Swapping residues in an antibody against a DUF7660 protein

The target is a DUF7660 domain-containing protein from Chitinibacteraceae: MTTEAQTGSAPVGTLYELLQNVTDATSFLIFAHALQQDHAQRGEHWSAQNIADYLAAALDWADSTHLGKTQGLNDAPPWKRFAMFLYYGRSYP

The starting antibody Fv, with each chain numbered sequentially, is: VH: EVQLVESGGGLVQPGGSLRLSCAASGFTIDDYAMSWVRQAPGKGLEWVSLISRRRSNTYYADSVKGRFTISRDNSKNTLYLQMNSLRAEDTAVYYCARLPRPGDPDNRNVWGQGTLVTVSS VL: DIQMTQSPSSLSASVGDRVTITCQASQDIGPFLNWYQQKPGKAPKLLIYDATSLDTGVPSRFSGSGSGTDFTFTISSLQPEDIATYYCQQFASAHNTFGQGTKVEIK

Computed backbone of the complex, before any changes:
């Protein structure tokens, strides 16, 4: 949810800030569009360089963290957990 | 219980080659991203190379790209760094490390003890 | 590559002092930053992972804060055994670059 200051003159949030703000379908899609733009601008710096690697990284995060349970996401809206899944697809060590 | 042990360091002339080994125990090396990090005498830590888990994508610092090759042998549970065309500025202690993973309950960053490479005439 | 600018390069403080070290990333790295302690002749030891989380067994006087581009590492009350060099490292990209290090000494 944007504040009046963020809507008017505040900078657009970073990819990570948009991720943290995901609560519903609308905020999820805002994040997903930002993720697409991050790939367009900085995809060469993503560890995942193809869709197979991307899915493997996302699933590794999901398996290692129990879909974010270890990061406190059990009480988060499901949209946030879905967004975290997509986010870690770009890079998960 | 989880352990990394480097070996293969030594004295080598400029232009020479050396292969470093990093033997892992207590975990399967293919399941983790692994890296080499070096430290020149009296200097800070410098990332050298990374190999991704399972899919073996490799990445190199600009200073070593084209000269060094990271690899692993899963049957020996060992990480390697092949260093060719060595230069004096490659002189350092070389560490292997297992990278931590965000949110992993077994989130261990594991380092070996280091092995010294000296490149000198 | 993502550049990590760590400051100060060295500091000297008394036992019991609060010590603050900063790292700035050249681009947004989210929370993907670790802090390490390295004593002479030893491999680095992880203290703080994911910017703010203490590694197991690390004393509570150590803390980390920040996300995005600006990060802070704090020792709330410096002890003699904390003499070491401290490093930040980002792992948001495959090129896991380090800060230049901060040498901490006791007066």
């Amino acid at each position: 949810m944007t504040t009046e200051a963020q809507t008017g003159s505040a900078p657009v949030g970073t990819l990570y800030e948009l991720l943290q703000n995901v609560t519903d379908a609308t905020s999820f899609l805002i994040f997903a569009h930002a993720l697409q733009q991050d790939h367009a601008q900085r995809g060469e710096h993503w560890s995942a360089q193809n869709i197979a690697d991307y899915l493997a990284a996302a699933l590794d995060w999901a398996d290692s963290t129990h879909l974010g349970k270890t990061q406190g996401l059990n009480d988060a809206p499901p949209w946030k957990r879905f967004a975290m899944f997509l986010y870690y697809g770009r890079s998960y060590p | 219980e989880v352990q990394l042990v480097e070996s293969g360091g030594g004295l080598v002339q400029p232009g020479g080659s050396l292969r470093l080994s990093c033997a892992a125990s207590g975990f399967t090396i293919d399941d983790y991203a692994m890296s080499w990090v070096r430290q020149a005498p009296g200097k800070g830590l410098e990332w050298v190379s990374l190999i991704s888990r399972r899919r073996s994508n490799t990445y190199y610092a600009d200073s070593v790209k084209g000269r060094f090759t990271i690899s692993r042998d899963n049957s020996k549970n060992t990480l390697y760094l092949q260093m060719n065309s060595l230069r004096a500025e490659d002189t350092a202690v070389y560490y292997c490390a297992r990278l931590p993973r965000p949110g992993d309950p077994d989130n261990r960053n594991v380092w070996g003890q280091g092995t010294l490479v000296t490149v000198s005439s | 590559d993502i550049q990590m600018t760590q400051s100060p390069s060295s500091l000297s403080a008394s036992v019991g002092d609060r010590v603050t070290i900063t790292c700035q990333a050249s681009q947004d790295i989210g929370p993907f930053l670790n802090w390490y302690q390295q004593k002479p002749g030893k491999a680095p030891k992880l203290l703080i992972y994911d910017a703010t989380s203490l590694d197991t067994g690390v004393p509570s006087r150590f803390s980390g804060s920040g996300s995005g581009t600006d990060f802070t590492f704090t020792i709330s009350s410096l002890q003699p055994e904390d003499i070491a060099t401290y490093y930040c490292q980002q792992f948001a990209s495959a090129h896991n670059t380090f800060g230049q290090g901060t040498k901490v000494e006791i007066k």

All structures here are modeled, and every effect on binding is a prediction drawn from them, not a measurement.

Judged against the starting design, swapping VL glycine 30 to tryptophan and VL phenylalanine 32 to aspartate leaves predicted binding about the same. The tryptophan settles against target Tyr16, which glycine only grazed, while the aspartate gives up the phenylalanine's packing against target Tyr87 and Tyr88. Gain and loss may cancel. The start remains the working design.

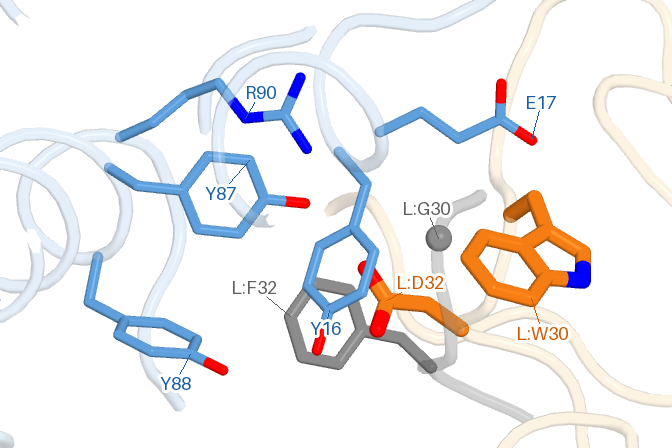
VL Trp30 and Asp32 near target Tyr16, Tyr87 and Tyr88, with old side chains gray, new ones orange and target residues blue. Throughout, dashed lines are the polar contacts of just the one model drawn; only those that persist from model to model count as bonds in the text.

The variant with VH serine 56 to threonine and VH glycine 103 to serine shows greatly reduced predicted binding, and no reliable bound arrangement emerges. VH Ser56 had no lasting contact, whereas the backbone of VH Gly103 hydrogen-bonded to target Thr70. Glycine allows backbone angles that other residues resist, so CDR-H3 may need it here, though either swap could be responsible.

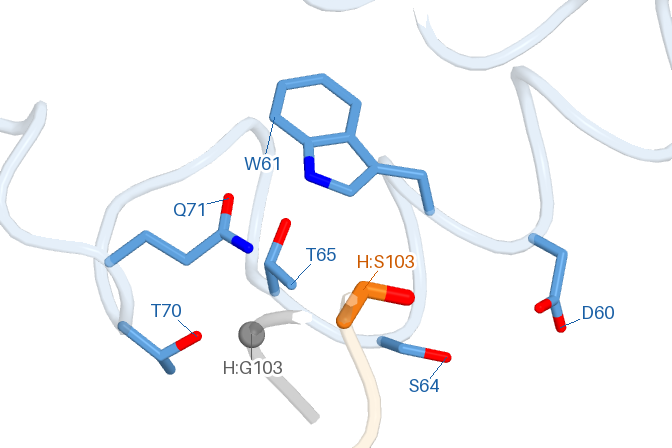
VH glycine 103 to serine, near target Ser64, Thr65 and Thr70.

Next come VH arginine 101 to histidine and VL alanine 92 to valine, and the modeled binder underperforms the working design. The arginine lay against target Tyr92 and Pro93, which the shorter histidine hardly reaches. The valine loses the alanine's backbone hydrogen bond to target Ser91, and VH Arg55 loses its salt bridge to target Asp53.

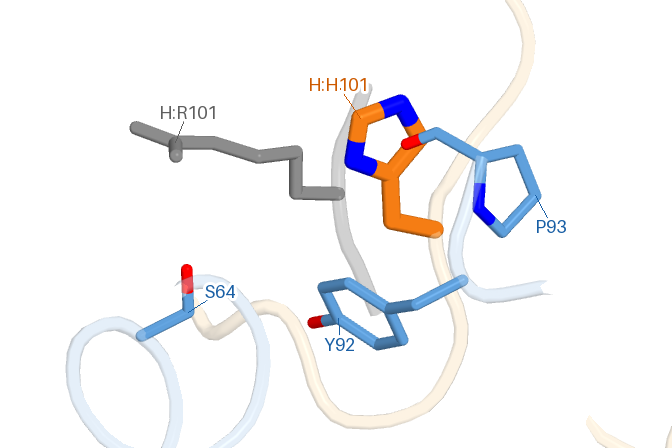
VH arginine 101 to histidine, beside target Ser64, Tyr92 and Pro93.

With VH arginine 101 to tyrosine and VH proline 102 to tyrosine in place, the binder is predicted to fall far short of the working design, and its placement becomes uncertain. Both original residues rested on target Tyr92 and Pro93, and the proline also met target Tyr88 and hydrogen-bonded through its backbone to target Tyr92. Two bulky rings probably cannot reproduce that close fit.

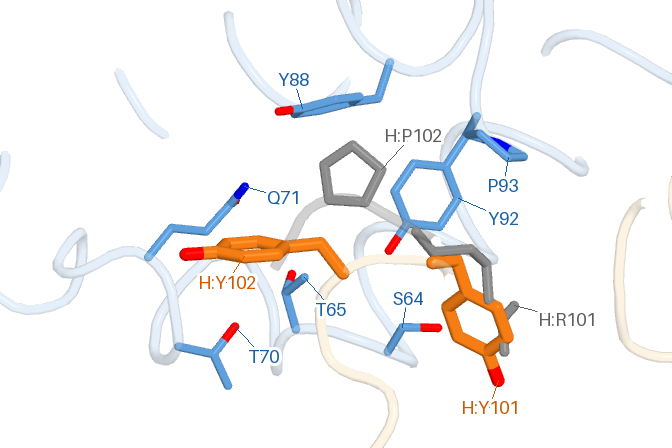
VH Tyr101 and Tyr102 laid onto the earlier pose, near target Tyr88, Tyr92 and Pro93.

A variant carrying VL isoleucine 29 to valine and VL proline 31 to leucine is expected to come out about level with the working design. Leucine takes over the proline's contact with target Tyr16, and the valine only brushes target Tyr87. The Tyr16 ring seems content with either nonpolar partner. Neither swap is kept.

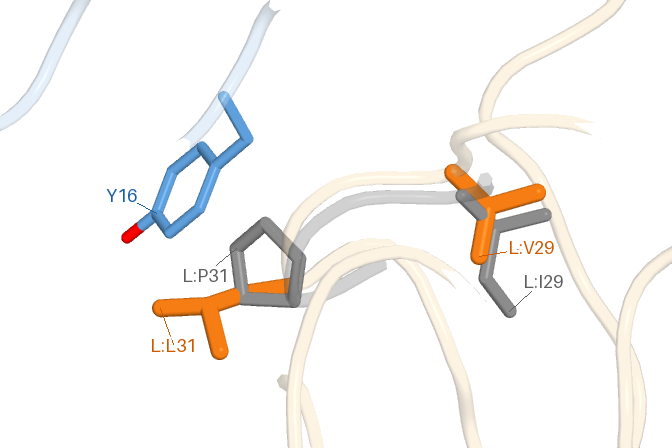
VL Val29 and Leu31, shown with target Tyr16.

Against the working design, VH leucine 99 to isoleucine plus VH glycine 103 to glutamine diminishes predicted binding. Isoleucine keeps the leucine's contact with target Pro93. Glutamine reaches target Ser64, Thr65 and Gln71 and hydrogen-bonds to target Tyr92, but the glycine's bond to target Thr70 goes. VH Pro102 also loses its hold on target Tyr88 and its backbone bond, so the new contacts may come at the expense of the loop's seating.

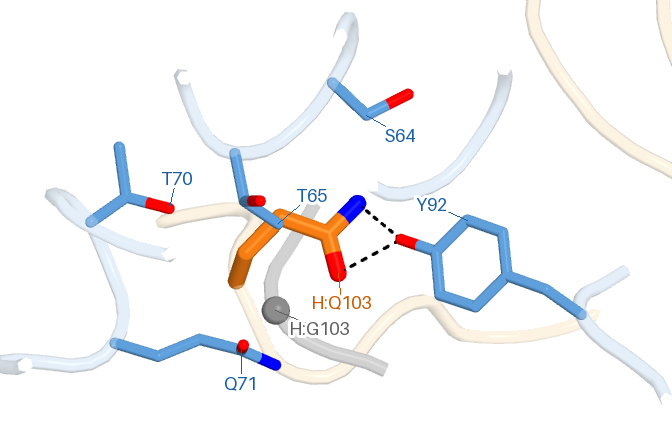
VH glycine 103 to glutamine, among target Ser64, Thr65, Thr70, Gln71 and Tyr92.

The variant with VH serine 52 to arginine and VL alanine 92 to aspartate shows improved predicted binding. The aspartate retains the backbone bond to target Ser91 and adds a salt bridge to target Arg90, a charge alanine could not pair with. The arginine lightly touches target Ser47, Ala57 and Tyr92, where serine had no lasting contact. The salt bridge is the likelier explanation, but the swaps arrive together, and both enter the working design.

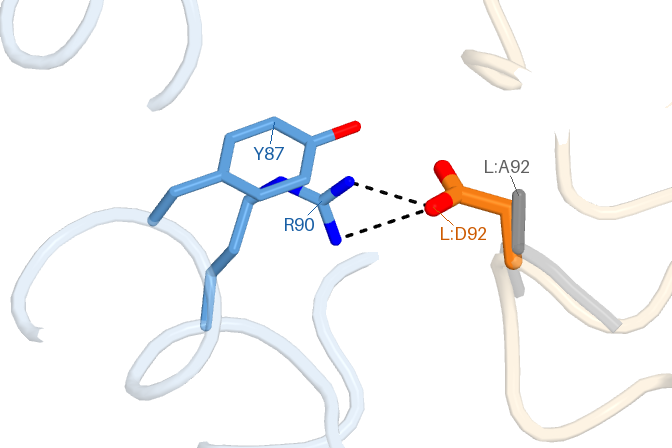
VL alanine 92 to aspartate, beside target Tyr87 and Arg90.

Now take VH arginine 53 to tryptophan and VL glycine 30 to leucine: in the model, this binder badly underperforms the working design. Tryptophan still lies against target Asp60 but cannot form the arginine's salt bridge. VH Arg101, which also pairs with Asp60 in the working design, loses that bridge too. VH Arg55 picks one up, and the leucine covers target Tyr16 and Tyr87, but these apparently cannot make up for the disrupted charge pairing.

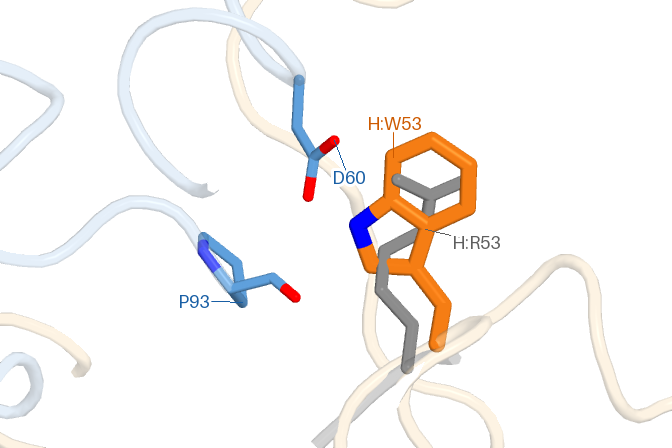
VH arginine 53 to tryptophan, with target Asp60 and Pro93.

With VH arginine 52 to tyrosine and VH aspartate 104 to asparagine in place, the binder is predicted to roughly match the working design. Tyrosine makes fuller contact than the arginine, against target Ser47, Tyr92 and Pro93, while the asparagine stays as peripheral as the aspartate. Possibly offsetting this, VH Arg101 loses a hydrogen bond to target Ser64 and VH Pro102 leaves target Tyr88. The working design stands.

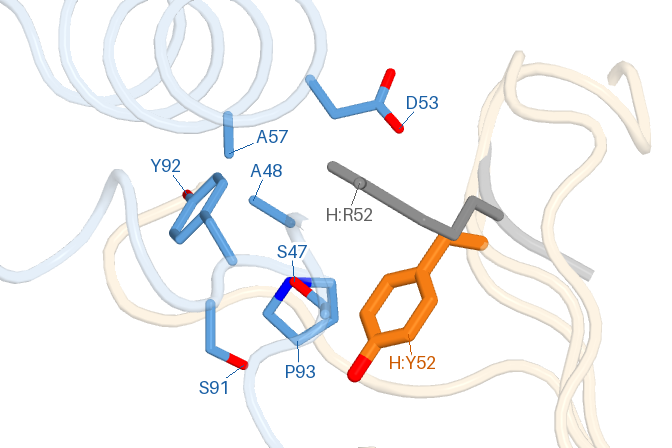
VH arginine 52 to tyrosine, near target Ser47, Tyr92 and Pro93.

Combining three VL swaps, glycine 30 to asparagine, aspartate 92 to asparagine and alanine 94 to isoleucine, should put the binder behind the working design, by prediction. VL Asn30 gains contact with target Tyr16 and Tyr87. However, VL Asn92 reduces the salt bridge with target Arg90 to a neutral hydrogen bond, and the isoleucine trades a backbone bond to target Ser47 for packing there and against target Trp46. VH Arg101 also loses its bridge to target Asp60, so weaker charge pairing is a plausible cause.

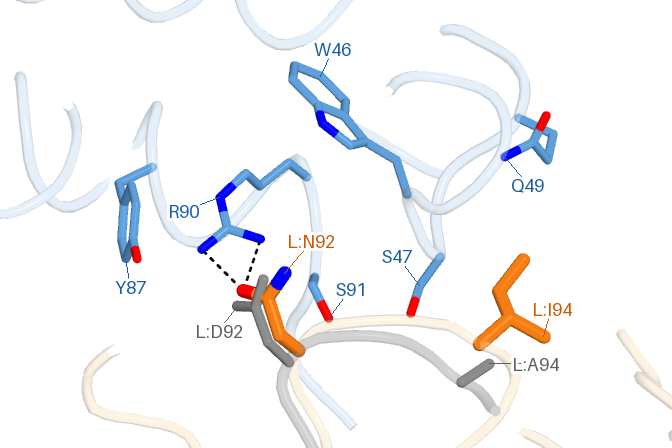
VL Asn92 and Ile94, near target Trp46, Ser47, Arg90 and Ser91.

Compared with the working design, VH proline 102 to asparagine with VL alanine 94 to asparagine lowers computed binding. VL Asn94 hydrogen-bonds to both the backbone and side chain of target Ser47. VH Asn102 preserves the backbone bond to target Tyr92 but loses the proline's packing against target Tyr88, Tyr92 and Pro93. Polar gains elsewhere seem a poor substitute for that nonpolar fit.

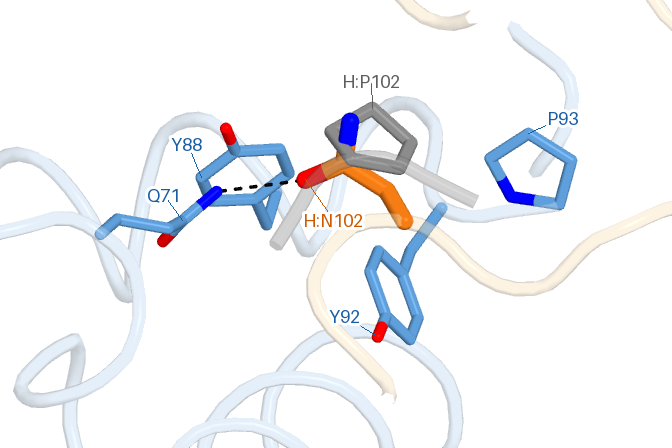
VH proline 102 to asparagine, with target Gln71, Tyr88, Tyr92 and Pro93.

The variant with VH proline 102 to arginine and VL serine 93 to glycine shows reduced predicted binding. The arginine keeps none of the proline's contacts and only skims target Ser64 and Thr65, while neighboring VH Arg101 loses target Asp60, Ser64 and Tyr92. VL position 93 makes slight contact before and after, which points toward the missing proline as the problem.

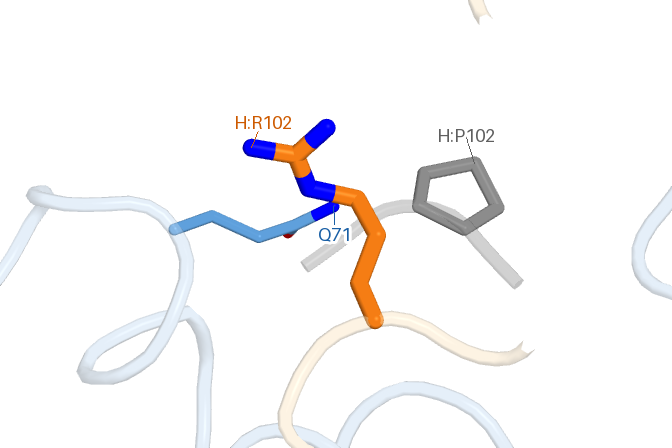
VH proline 102 to arginine near target Gln71, with the old binder laid onto the new pose.

The next swaps are VH asparagine 57 to arginine and VH glycine 103 to asparagine, and the modeled binder does worse than the working design. The arginine turns a hydrogen bond with target Asp53 into a salt bridge, but VH Arg53 loses target Asp60 as VH Arg55 takes it up. VH Asn103 rests against target Thr70 without the glycine's backbone bond. Either the reshuffled arginines or the lost glycine could explain the drop.

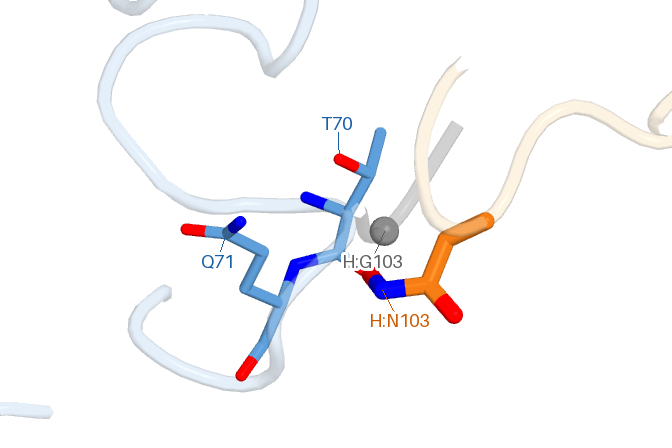
VH glycine 103 to asparagine near target Thr70 and Gln71, with the old binder laid onto the new pose.

With VL aspartate 28 to glutamate and VL histidine 95 to tyrosine in place, the binder is predicted to outbind the working design. Aspartate only leaned on target Thr14. Glutamate, one carbon longer, hydrogen-bonds to it and to the backbone of target Leu15 and Tyr16. These residues begin a helix, where exposed backbone NH groups generally welcome a carboxylate. The tyrosine adds contact with target Ser47, where histidine had no steady partner. Both swaps are carried forward.

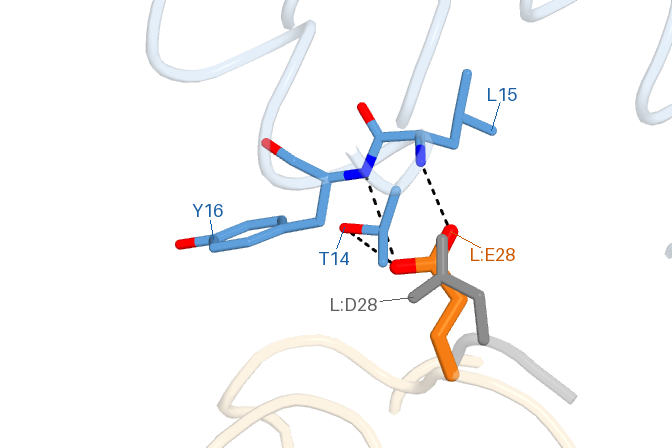
VL aspartate 28 to glutamate, beside target Thr14, Leu15 and Tyr16.

Pairing VH arginine 52 to tyrosine with VL glutamate 28 to isoleucine is expected to leave the binder behind the working design. In that design, VH Arg52 now forms a salt bridge with target Asp60 and bonds to the backbone of target Tyr92. Tyrosine instead packs against target Ser47 and Pro93. Isoleucine cannot make the glutamate's hydrogen bonds, and the binder shifts position. Since this tyrosine was tolerated earlier, suspicion falls on the isoleucine, although the arginine now has more to lose.

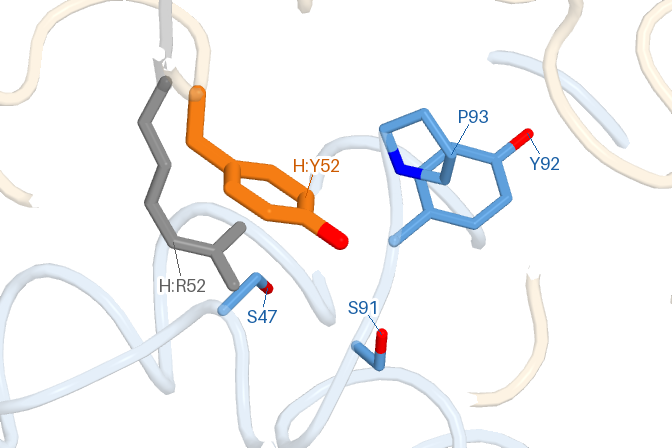
VH arginine 52 to tyrosine near target Ser47, Tyr92 and Pro93, with the old binder laid onto the new pose.

Relative to the working design, VH arginine 52 to serine plus VL aspartate 92 to glycine sharply diminishes predicted binding. Serine has no lasting contact, so the bridge to target Asp60 disappears. Glycine makes a backbone bond to target Arg90 but loses the salt bridge there and a hydrogen bond to target Tyr87. The binder shifts, plausibly because each chain has lost a charged anchor.

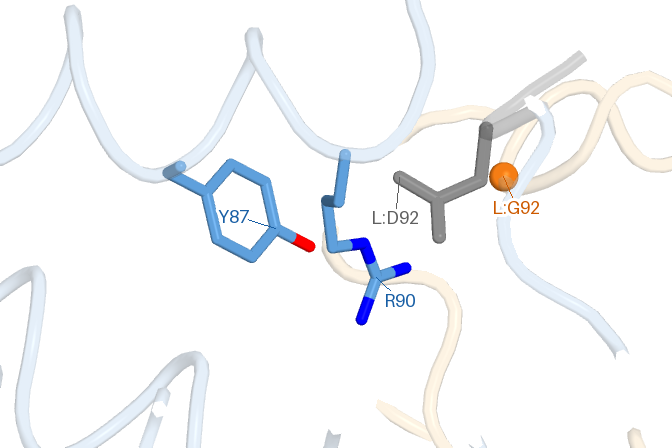
VL aspartate 92 to glycine, with target Tyr87 and Arg90.

The variant with VH leucine 99 to asparagine, VL isoleucine 29 to valine and VL asparagine 96 to histidine shows improved predicted binding, and all three swaps are kept. None of the new residues steadily touches the target. Elsewhere, VH Tyr59 bonds to the backbone of target Ser47, VL Ile2 meets target His45 and VL Glu28 bonds to target Arg42, while VH Arg101 loses its bridge to target Asp60. The effect may be indirect, and the contacts do not settle its cause.

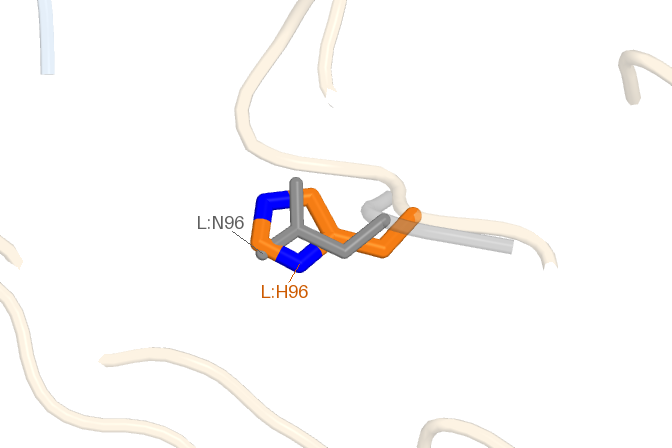
VL asparagine 96 to histidine, with the old binder laid onto the new pose and no target residue close enough to draw.

That variant is the best overall, with a confidently modeled interface and far better predicted binding than the start. It carries VH Arg52 and Asn99, and VL Glu28, Val29, Asp92, Tyr95 and His96: VH: EVQLVESGGGLVQPGGSLRLSCAASGFTIDDYAMSWVRQAPGKGLEWVSLIRRRRSNTYYADSVKGRFTISRDNSKNTLYLQMNSLRAEDTAVYYCARNPRPGDPDNRNVWGQGTLVTVSS VL: DIQMTQSPSSLSASVGDRVTITCQASQEVGPFLNWYQQKPGKAPKLLIYDATSLDTGVPSRFSGSGSGTDFTFTISSLQPEDIATYYCQQFDSAYHTFGQGTKVEIK

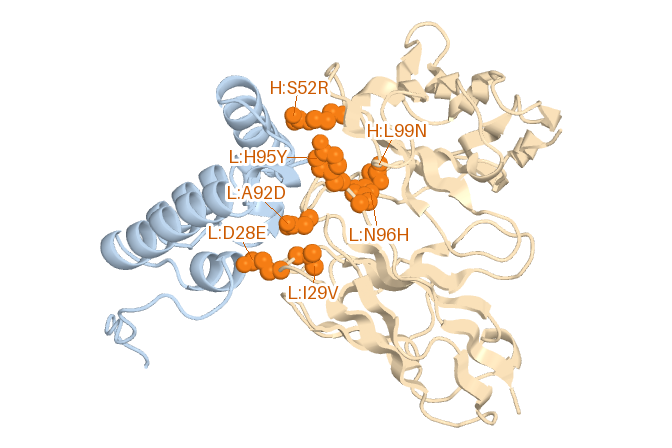
The final complex, with the target pale blue, the binder pale orange and side chains that differ from the start as orange spheres.

For this target, the predictions favor matched charges alongside a closely fitted CDR-H3. Target Asp60 wants positive partners, supplied by VH Arg52, Arg53 and Arg55, while VH Asn57 hydrogen-bonds to target Asp53. Target Arg90 and Arg42 suit an acid at VL 92, and the helix start at target Thr14 to Tyr16 suits a glutamate at VL 28. Target Tyr88, Tyr92 and Pro93 favor the compact ring of VH Pro102, flanked by the long Arg101 and by Gly103, whose backbone bonds to target Thr70. VL Pro31 and Phe32 provide nonpolar cover for target Tyr16, Tyr87 and Tyr88, with some room for variation.

Although no swap was tested alone, the predictions argue against replacing VH 101 to 103, removing the charge at VH 53 or VL 92, or putting a hydrophobic residue at VL 28. They also discourage gaining new contacts at the cost of these anchors.